# Designing a minibinder against a bacterial thioesterase

The target is a bacterial thioesterase (YiiD_Cterm).

Target sequence: MSKVHTMFERIARIPLGRHVFSRFVSLRAPYFSTIRPLITELRPGSCTIVMKDRWAVRNHLKTVHAIAMCNLCELTMGMALHPGMPSHLRWIPREMRARYLKKARGTLTGRCEFDPGRLHTGDNDLLVTVSDSSGDTVMDAVITVLVSEVKSA

Starting binder: MTRLDKALAKLRKIMPEAYAEEKANGIVEPEPYKAQLEEALDDLKDLSEEEREEFLRRFDELYEEVKRAAQ

Here is the predicted structure of the unmutated complex.
Amino acid sequence: MSKVHTMFERIARIPLGRHVFSRFVSLRAPYFSTIRPLITELRPGSCTIVMKDRWAVRNHLKTVHAIAMCNLCELTMGMALHPGMPSHLRWIPREMRARYLKKARGTLTGRCEFDPGRLHTGDNDLLVTVSDSSGDTVMDAVITVLVSEVKSA
Amino acid sequence: MTRLDKALAKLRKIMPEAYAEEKANGIVEPEPYKAQLEEALDDLKDLSEEEREEFLRRFDELYEEVKRAAQ
Repeated sequence: MSKVHTMFERIARIPLGRHVFSRFVSLRAPYFSTIRPLITELRPGSCTIVMKDRWAVRNHLKTVHAIAMCNLCELTMGMALHPGMPSHLRWIPREMRARYLKKARGTLTGRCEFDPGRLHTGDNDLLVTVSDSSGDTVMDAVITVLVSEVKSA
Repeated sequence: MTRLDKALAKLRKIMPEAYAEEKANGIVEPEPYKAQLEEALDDLKDLSEEEREEFLRRFDELYEEVKRAAQ
């Protein structure tokens, strides 16, 4: 279990603790902070993040902007993947293929789940779904990440 | 007064009510505490790794104190 996962488990049981943890994550990755993410679940290969429908994340049609949802997808995938990545491996996102399935209004939930044991060197396709408060999927994205070995010194 | 002392003092003001809300409802909504929470979190920016670990220890201790006081 990584330090990040241990920190989350320890803090998430405290009232408002998930907000404190999510702020620490946001401070390390400033662009992700623009959606004010709330991490509600975090385990190796698994992450759930909530974002609220605020003026700053809306498009001119008053729905949540597609790019804000892509931000949510990448952060959700990154948190599901990165803290549990073995120290001899690294990863880089190569592609995001997004489908916009329904107009996005209200609080959105990003979810990424995969079996960490199935990760391999080379391209790995990881699915993120974004759902609204009704439980409808408003967007999904397949993010291809290139996993490679860290160069030996 | 250190930034950790300031942040924890702010969290100490809101934690009893947040704890009571969680006990009653199973979850705490952040909106009633938003201003105080944001002020506390602002005191925590730019912490070293050592300061962050110290904050985590003291935040956990604060939670245990709040639980005991509610019994």

Nothing here is measured: all structures and effects on binding are computed predictions.

## 1. L37I

If L37I is made, binding is probably unchanged, so the starting binder remains the reference, the best design so far. In binder helix 2, Leu37 rests against target His19, whereas isoleucine meets target Leu16 and Val20. Binder Glu38 also reaches target Arg23. One hydrophobic fit seems to replace another of similar value.

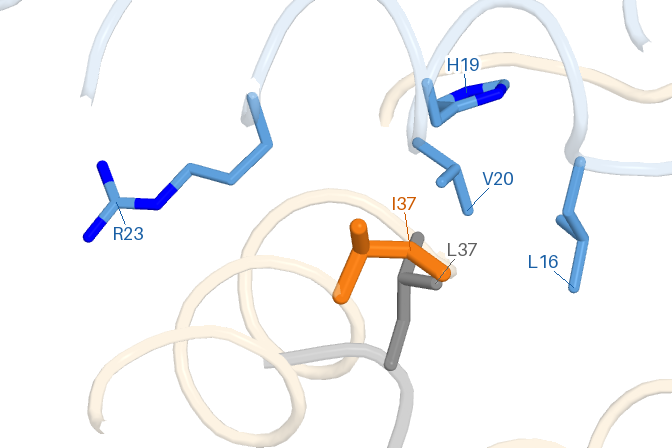
L37I beside target Leu16, His19, Val20 and Arg23, with the old side chain gray, the new one orange and target residues blue. Here and below, any dashes link polar atoms that lie close in one sampled model; the description keeps to bonds found in a majority of the models.

## 2. Y19I+F59I

For Y19I+F59I, the prediction is reduced binding, and the reference stands. Binder position 19 keeps its contact with target Pro15. In helix 3, however, binder Phe59 spans target Ile11, Ile14 and Val20, while isoleucine reaches only Ile14. Poorer coverage of this hydrophobic patch is a likely cause, although neither substitution is tested alone.

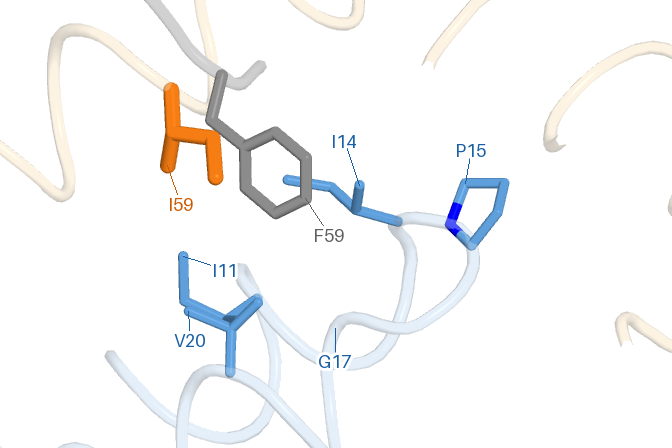
F59I with target Ile11, Ile14, Pro15, Gly17 and Val20.

## 3. M15V+Y63M

When M15V+Y63M is introduced, the predicted complex is far weaker, and the candidate is dropped. Binder Met15 and Tyr63 converge from helices 1 and 3 on target Ile14 and Pro15. Smaller side chains may leave that loop poorly covered, but the candidate cannot be placed reliably, so its contacts are unknown.

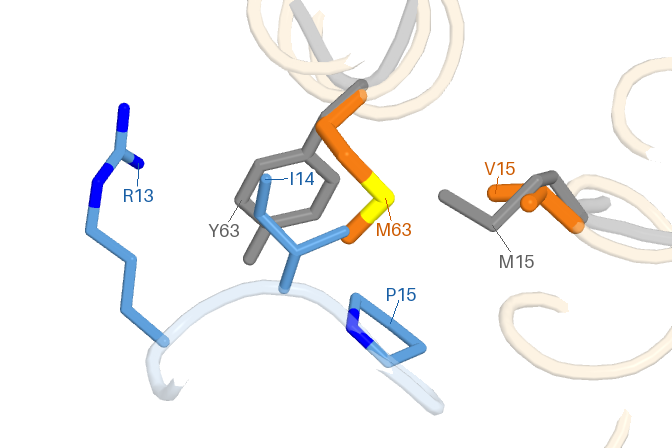
M15V+Y63M overlaid on the reference pose, near target Arg13, Ile14 and Pro15.

## 4. K34E+L44F

The K34E+L44F candidate is expected to gain affinity and becomes the reference. Binder Lys34 sits near the similarly positive target Arg36; glutamate touches that arginine and presumably relieves the repulsion. In the binder loop after helix 2, Phe44 keeps leucine's contact with target Phe24 but offers it a broad aromatic face. This comparison cannot divide the credit.

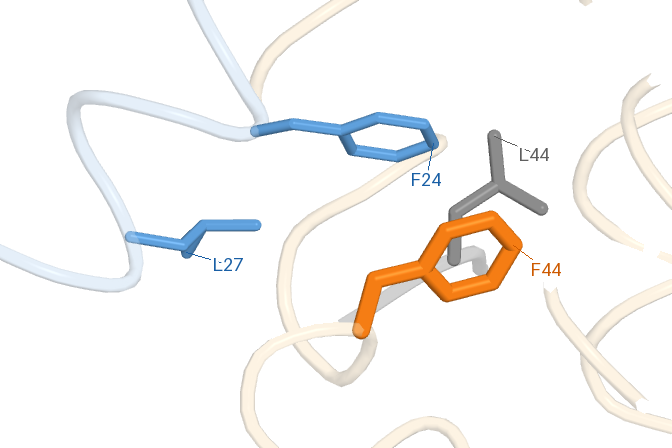
L44F beside target Phe24 and Leu27.

## 5. F44L

F44L makes the modelled binder bind worse, so Phe44 stays. Leucine still touches target Phe24, and binder Glu31 and Glu38 even gain salt bridges to target Lys52 and Arg23, while some other contacts lapse. Because binder Glu34 is retained, this reversal shows that Phe44 itself contributes, plausibly through a better fit between the rings.

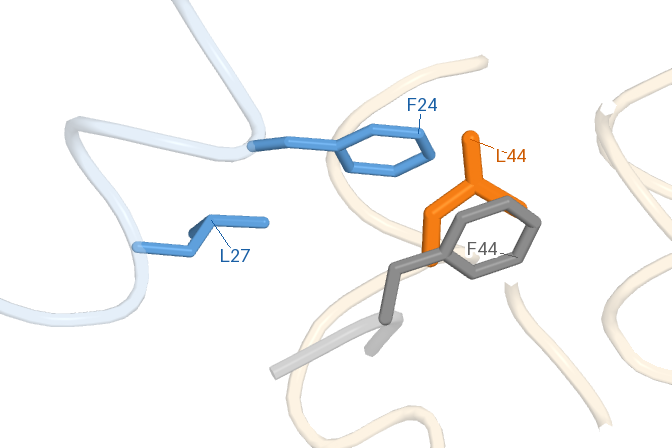
F44L beside target Phe24 and Leu27.

## 6. F44Q+E49Y

If F44Q+E49Y is made, binding is probably severely compromised, and neither substitution is kept. The binder gives up the ring facing target Phe24 and the charge that lets Glu49 pair with target Lys3. Either loss could matter, and no dependable arrangement of the complex emerges.

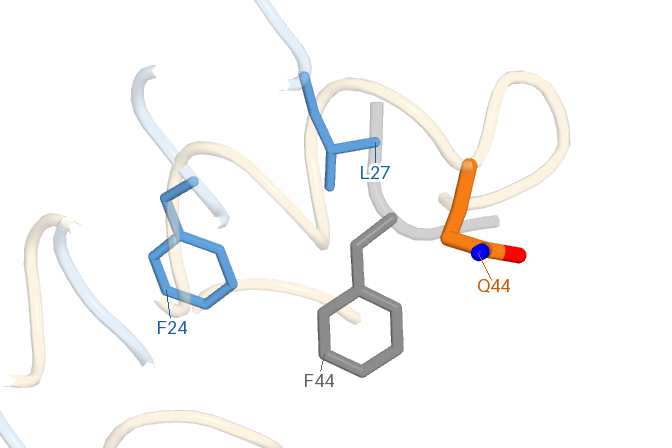
F44Q overlaid on the reference pose, with target Phe24 and Leu27.

## 7. F55Q+D60L

The prediction for F55Q+D60L is greatly reduced binding, leaving the reference unchanged. In helix 3, binder Phe55 lies against target Val20 and Phe24, while binder Asp60 forms a salt bridge with target Arg13. Offering a polar group to the hydrophobic patch and a hydrocarbon to the charge may explain why the candidate finds no convincing position.

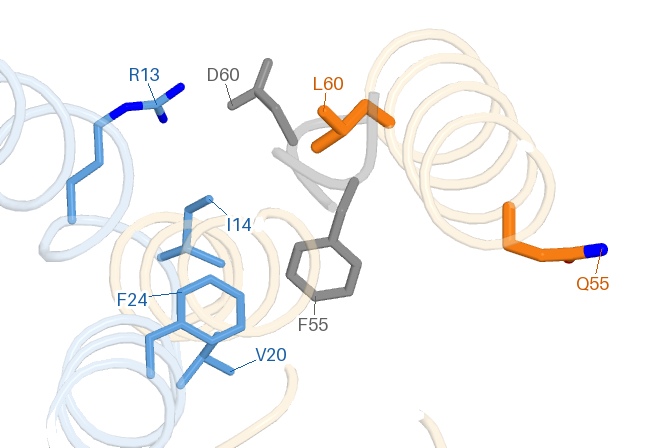
F55Q+D60L overlaid on the reference pose, with target Arg13, Ile14, Val20 and Phe24.

## 8. E38D

With E38D introduced, the computed complex is tighter, and this candidate becomes the reference. In helix 2, binder Glu38 touches target Arg23 but forms a salt bridge only with target Arg36. Aspartate pairs with both, and binder Glu31 gains a bridge to target Lys52. The charge is the same, so the shorter side chain apparently positions it better between the arginines.

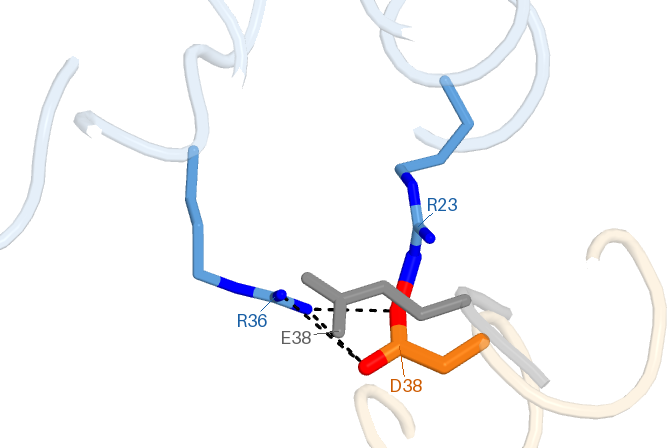
E38D with target Arg23 and Arg36.

## 9. E53R

The E53R candidate is predicted to lose affinity and is set aside. Binder Glu53, in helix 3, forms a salt bridge with target Arg10, whereas arginine finds no lasting partner. Binder Leu56 also loses touch with Arg10. A positive side chain seems ill suited to this basic part of the target.

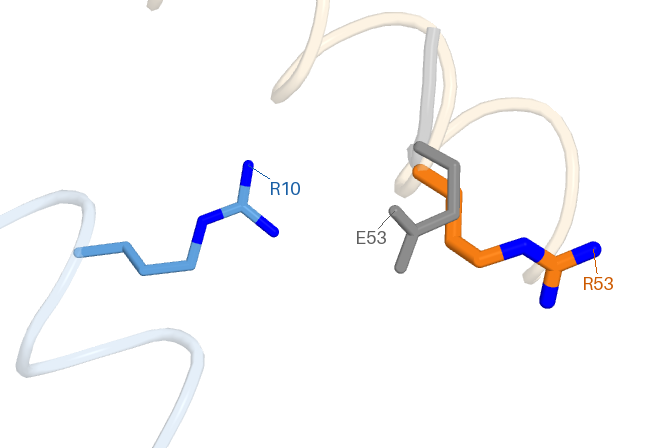
E53R near target Arg10.

## 10. F44Q+K45H

F44Q+K45H makes predicted binding far worse, and the reference holds. In the reference, binder Phe44 and Lys45 lie against target Phe24 and Leu27; the candidate's placement is too uncertain to assign contacts. Both candidates carrying Gln44 fare very poorly, which points toward the missing ring, though each includes another substitution.

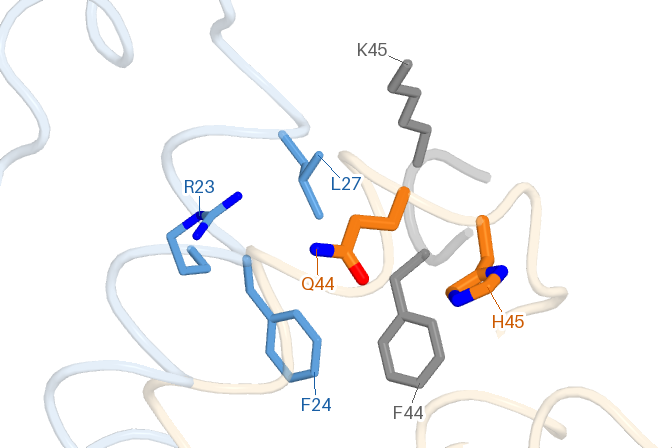
F44Q+K45H overlaid on the reference pose, with target Arg23, Phe24 and Leu27.

## 11. M15F+F44Y

If M15F+F44Y is made, binding is expected to suffer severely, so the pair is discarded. Binder Met15 touches target Ile14, and binder Phe44 touches target Phe24, but the candidate yields no trustworthy complex. A rigid ring at position 15 might crowd the interface, or tyrosine's hydroxyl might be unwelcome against a nonpolar surface. The two possibilities cannot be separated here.

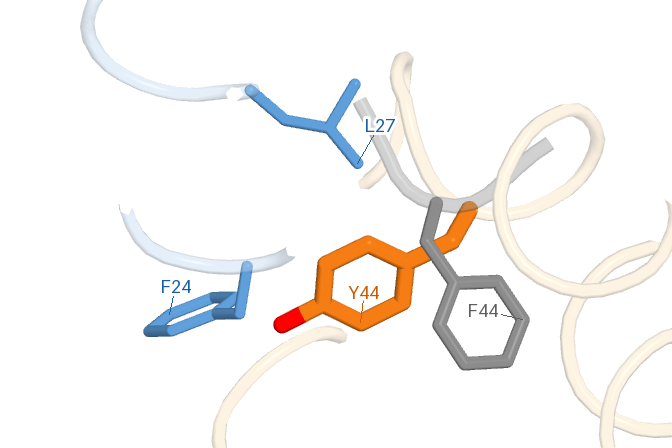
F44Y with target Phe24 and Leu27.

## 12. E53Y+D60T

For E53Y+D60T, the computed result is reduced binding, and the reference is retained. Binder Glu53 and Asp60 form salt bridges with target Arg10 and Arg13. Tyrosine instead leans on target Lys3, and threonine only grazes target Arg10, Ile11 and Ile14. The missing charge pairs are a plausible cause, though binder helix 1 also loses contacts.

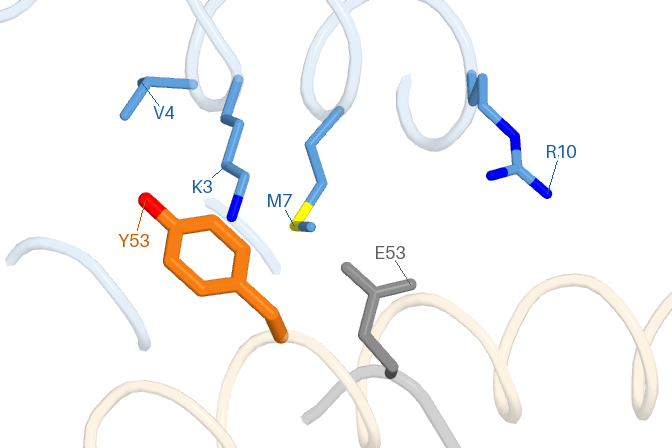
E53Y with target Lys3, Val4, Met7 and Arg10.

## 13. V28S+L37N

When V28S+L37N is introduced, the modelled complex is much weaker, and neither change carries forward. Binder Val28, in the first loop, covers target Pro15 and Leu16, while binder Leu37 meets target His19. Polar replacements probably forfeit this hydrophobic packing, although no reliable pose is available to show it.

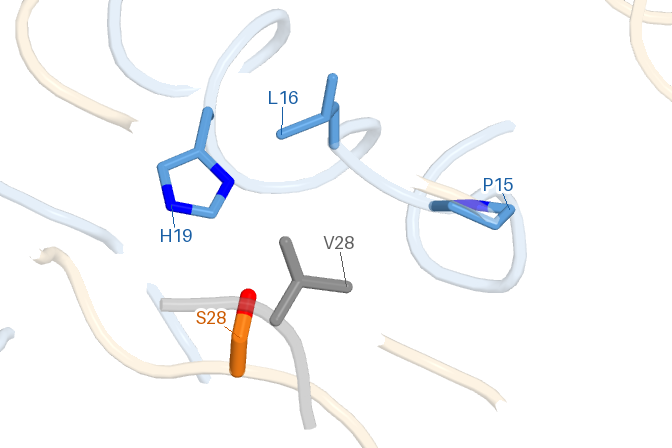
V28S overlaid on the reference pose, with target Pro15, Leu16 and His19.

## 14. E22D+L47K

The E22D+L47K candidate is expected to keep about the affinity of the reference, which stays in place. Binder Glu22 only brushes target Arg13 and Pro15, and aspartate settles against Pro15. Binder Leu47 skims target Phe24, while lysine makes no persistent contact. Both positions appear peripheral, and gains and losses elsewhere may cancel.

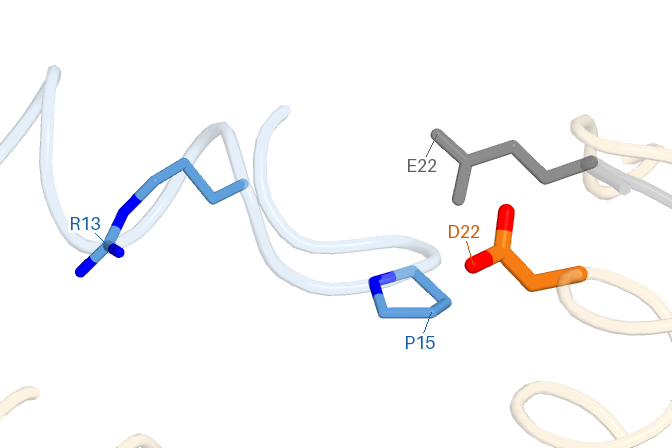
E22D with target Arg13 and Pro15.

## 15. L8F+R52F

L8F+R52F makes the binder bind better in the prediction, and both substitutions enter the reference. Binder Arg52, in helix 3, touches target Met7 but sits near the positive target Arg28. Phenylalanine removes that like-charge pairing and nestles against target Met7, Phe21 and Phe24. Binder position 8 has no stable target contact before or after, so Phe52 is the likelier contributor, though an indirect effect of Phe8 remains possible.

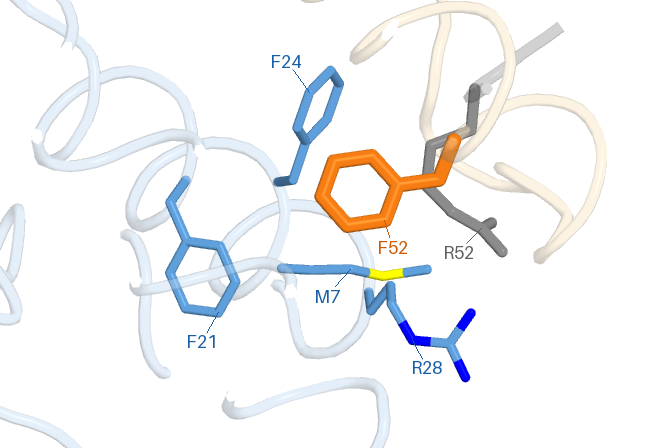
R52F with target Met7, Phe21, Phe24 and Arg28.

## 16. A18V+L41F

If A18V+L41F is made, binding is probably compromised, so the reference stands. Binder Val18 adds target Pro15 to alanine's contact with Leu16, and binder Phe41 meets target Val20, Arg23 and Phe24 just as leucine does. Losses elsewhere include the salt bridge from binder Asp42 to target Arg23. The added bulk may displace neighboring contacts.

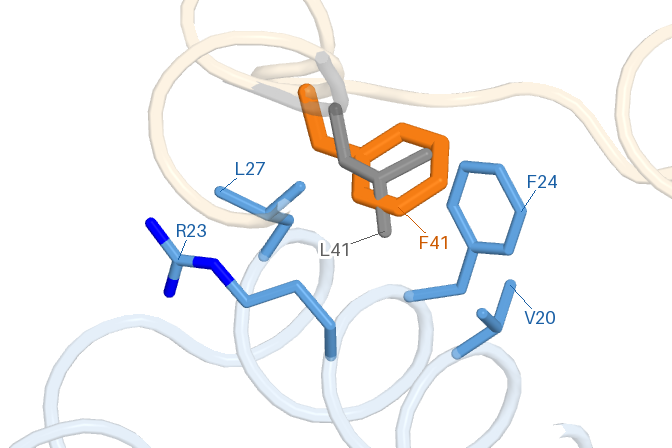
L41F with target Val20, Arg23, Phe24 and Leu27.

## 17. F55N

The prediction for F55N is sharply reduced binding, and binder Phe55 is kept. Its ring covers target Val20 and Phe24, a surface that small, polar asparagine is unlikely to suit. This substitution alone leaves the binder without a credible docking position, suggesting that Phe55 is an anchor.

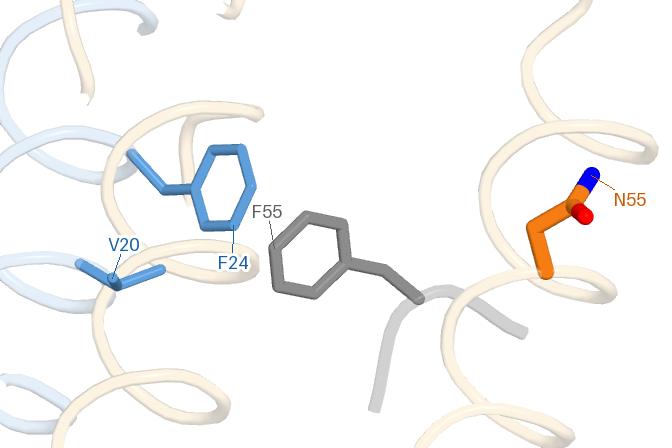
F55N overlaid on the reference pose, with target Val20 and Phe24.

## 18. E31Y+K45P

When E31Y+K45P is introduced, the predicted complex is far weaker, and the candidate is dropped. Binder position 31 trades its salt bridge with target Lys52 for contacts with target Leu16 and His19. Binder Pro45 still touches target Leu27, but binder Val28, Pro30 and Phe52 lose target Leu16, His19 and Phe21, respectively. Tyrosine may displace the first loop, or proline may strain the second; the contacts do not fully explain so large a drop.

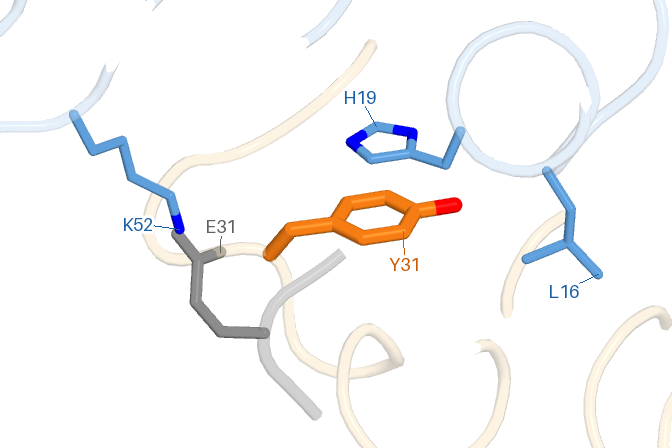
E31Y with target Leu16, His19 and Lys52.

## What the target wants from a binder

The best design is candidate 15, which carries L8F+K34E+E38D+L44F+R52F relative to the start. It is predicted to bind far better than the starting binder, with a confidently modelled interface.

Final sequence: MTRLDKAFAKLRKIMPEAYAEEKANGIVEPEPYEAQLDEALDDFKDLSEEEFEEFLRRFDELYEEVKRAAQ

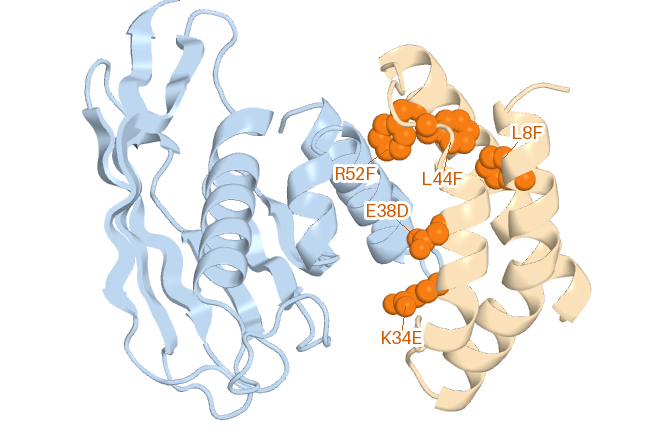
The final complex, with the target pale blue, the binder pale orange and side chains that differ from the start as orange spheres.

The predictions favor a hydrophobic center rich in phenylalanine. Binder Phe44, Phe52 and Phe55 gather around target Phe24, with Leu41 alongside, while binder Phe59 covers target Ile11, Ile14 and Val20. Single substitutions support Phe44 and Phe55; the evidence for the others comes from pairs. Paired changes also favor keeping binder Met15, Val28 and Tyr63 against the target loop from Ile14 to Leu16.

Around that center, the predictions favor acidic side chains facing the target's positive charges. Binder Asp38 suits target Arg23 and Arg36 better than glutamate does. In the final model, binder Glu31 pairs with target Lys52, Asp42 with target Arg23, Glu49 with target Lys3, and Asp60 with target Arg10 and Arg13.

The predictions disfavor polar replacements for the binder's central rings and arginine at position 53. With less certainty, because the changes come in pairs, they also disfavor removing the acids at binder positions 31, 49 and 60, adding bulk at 18 and 41, and placing proline at 45.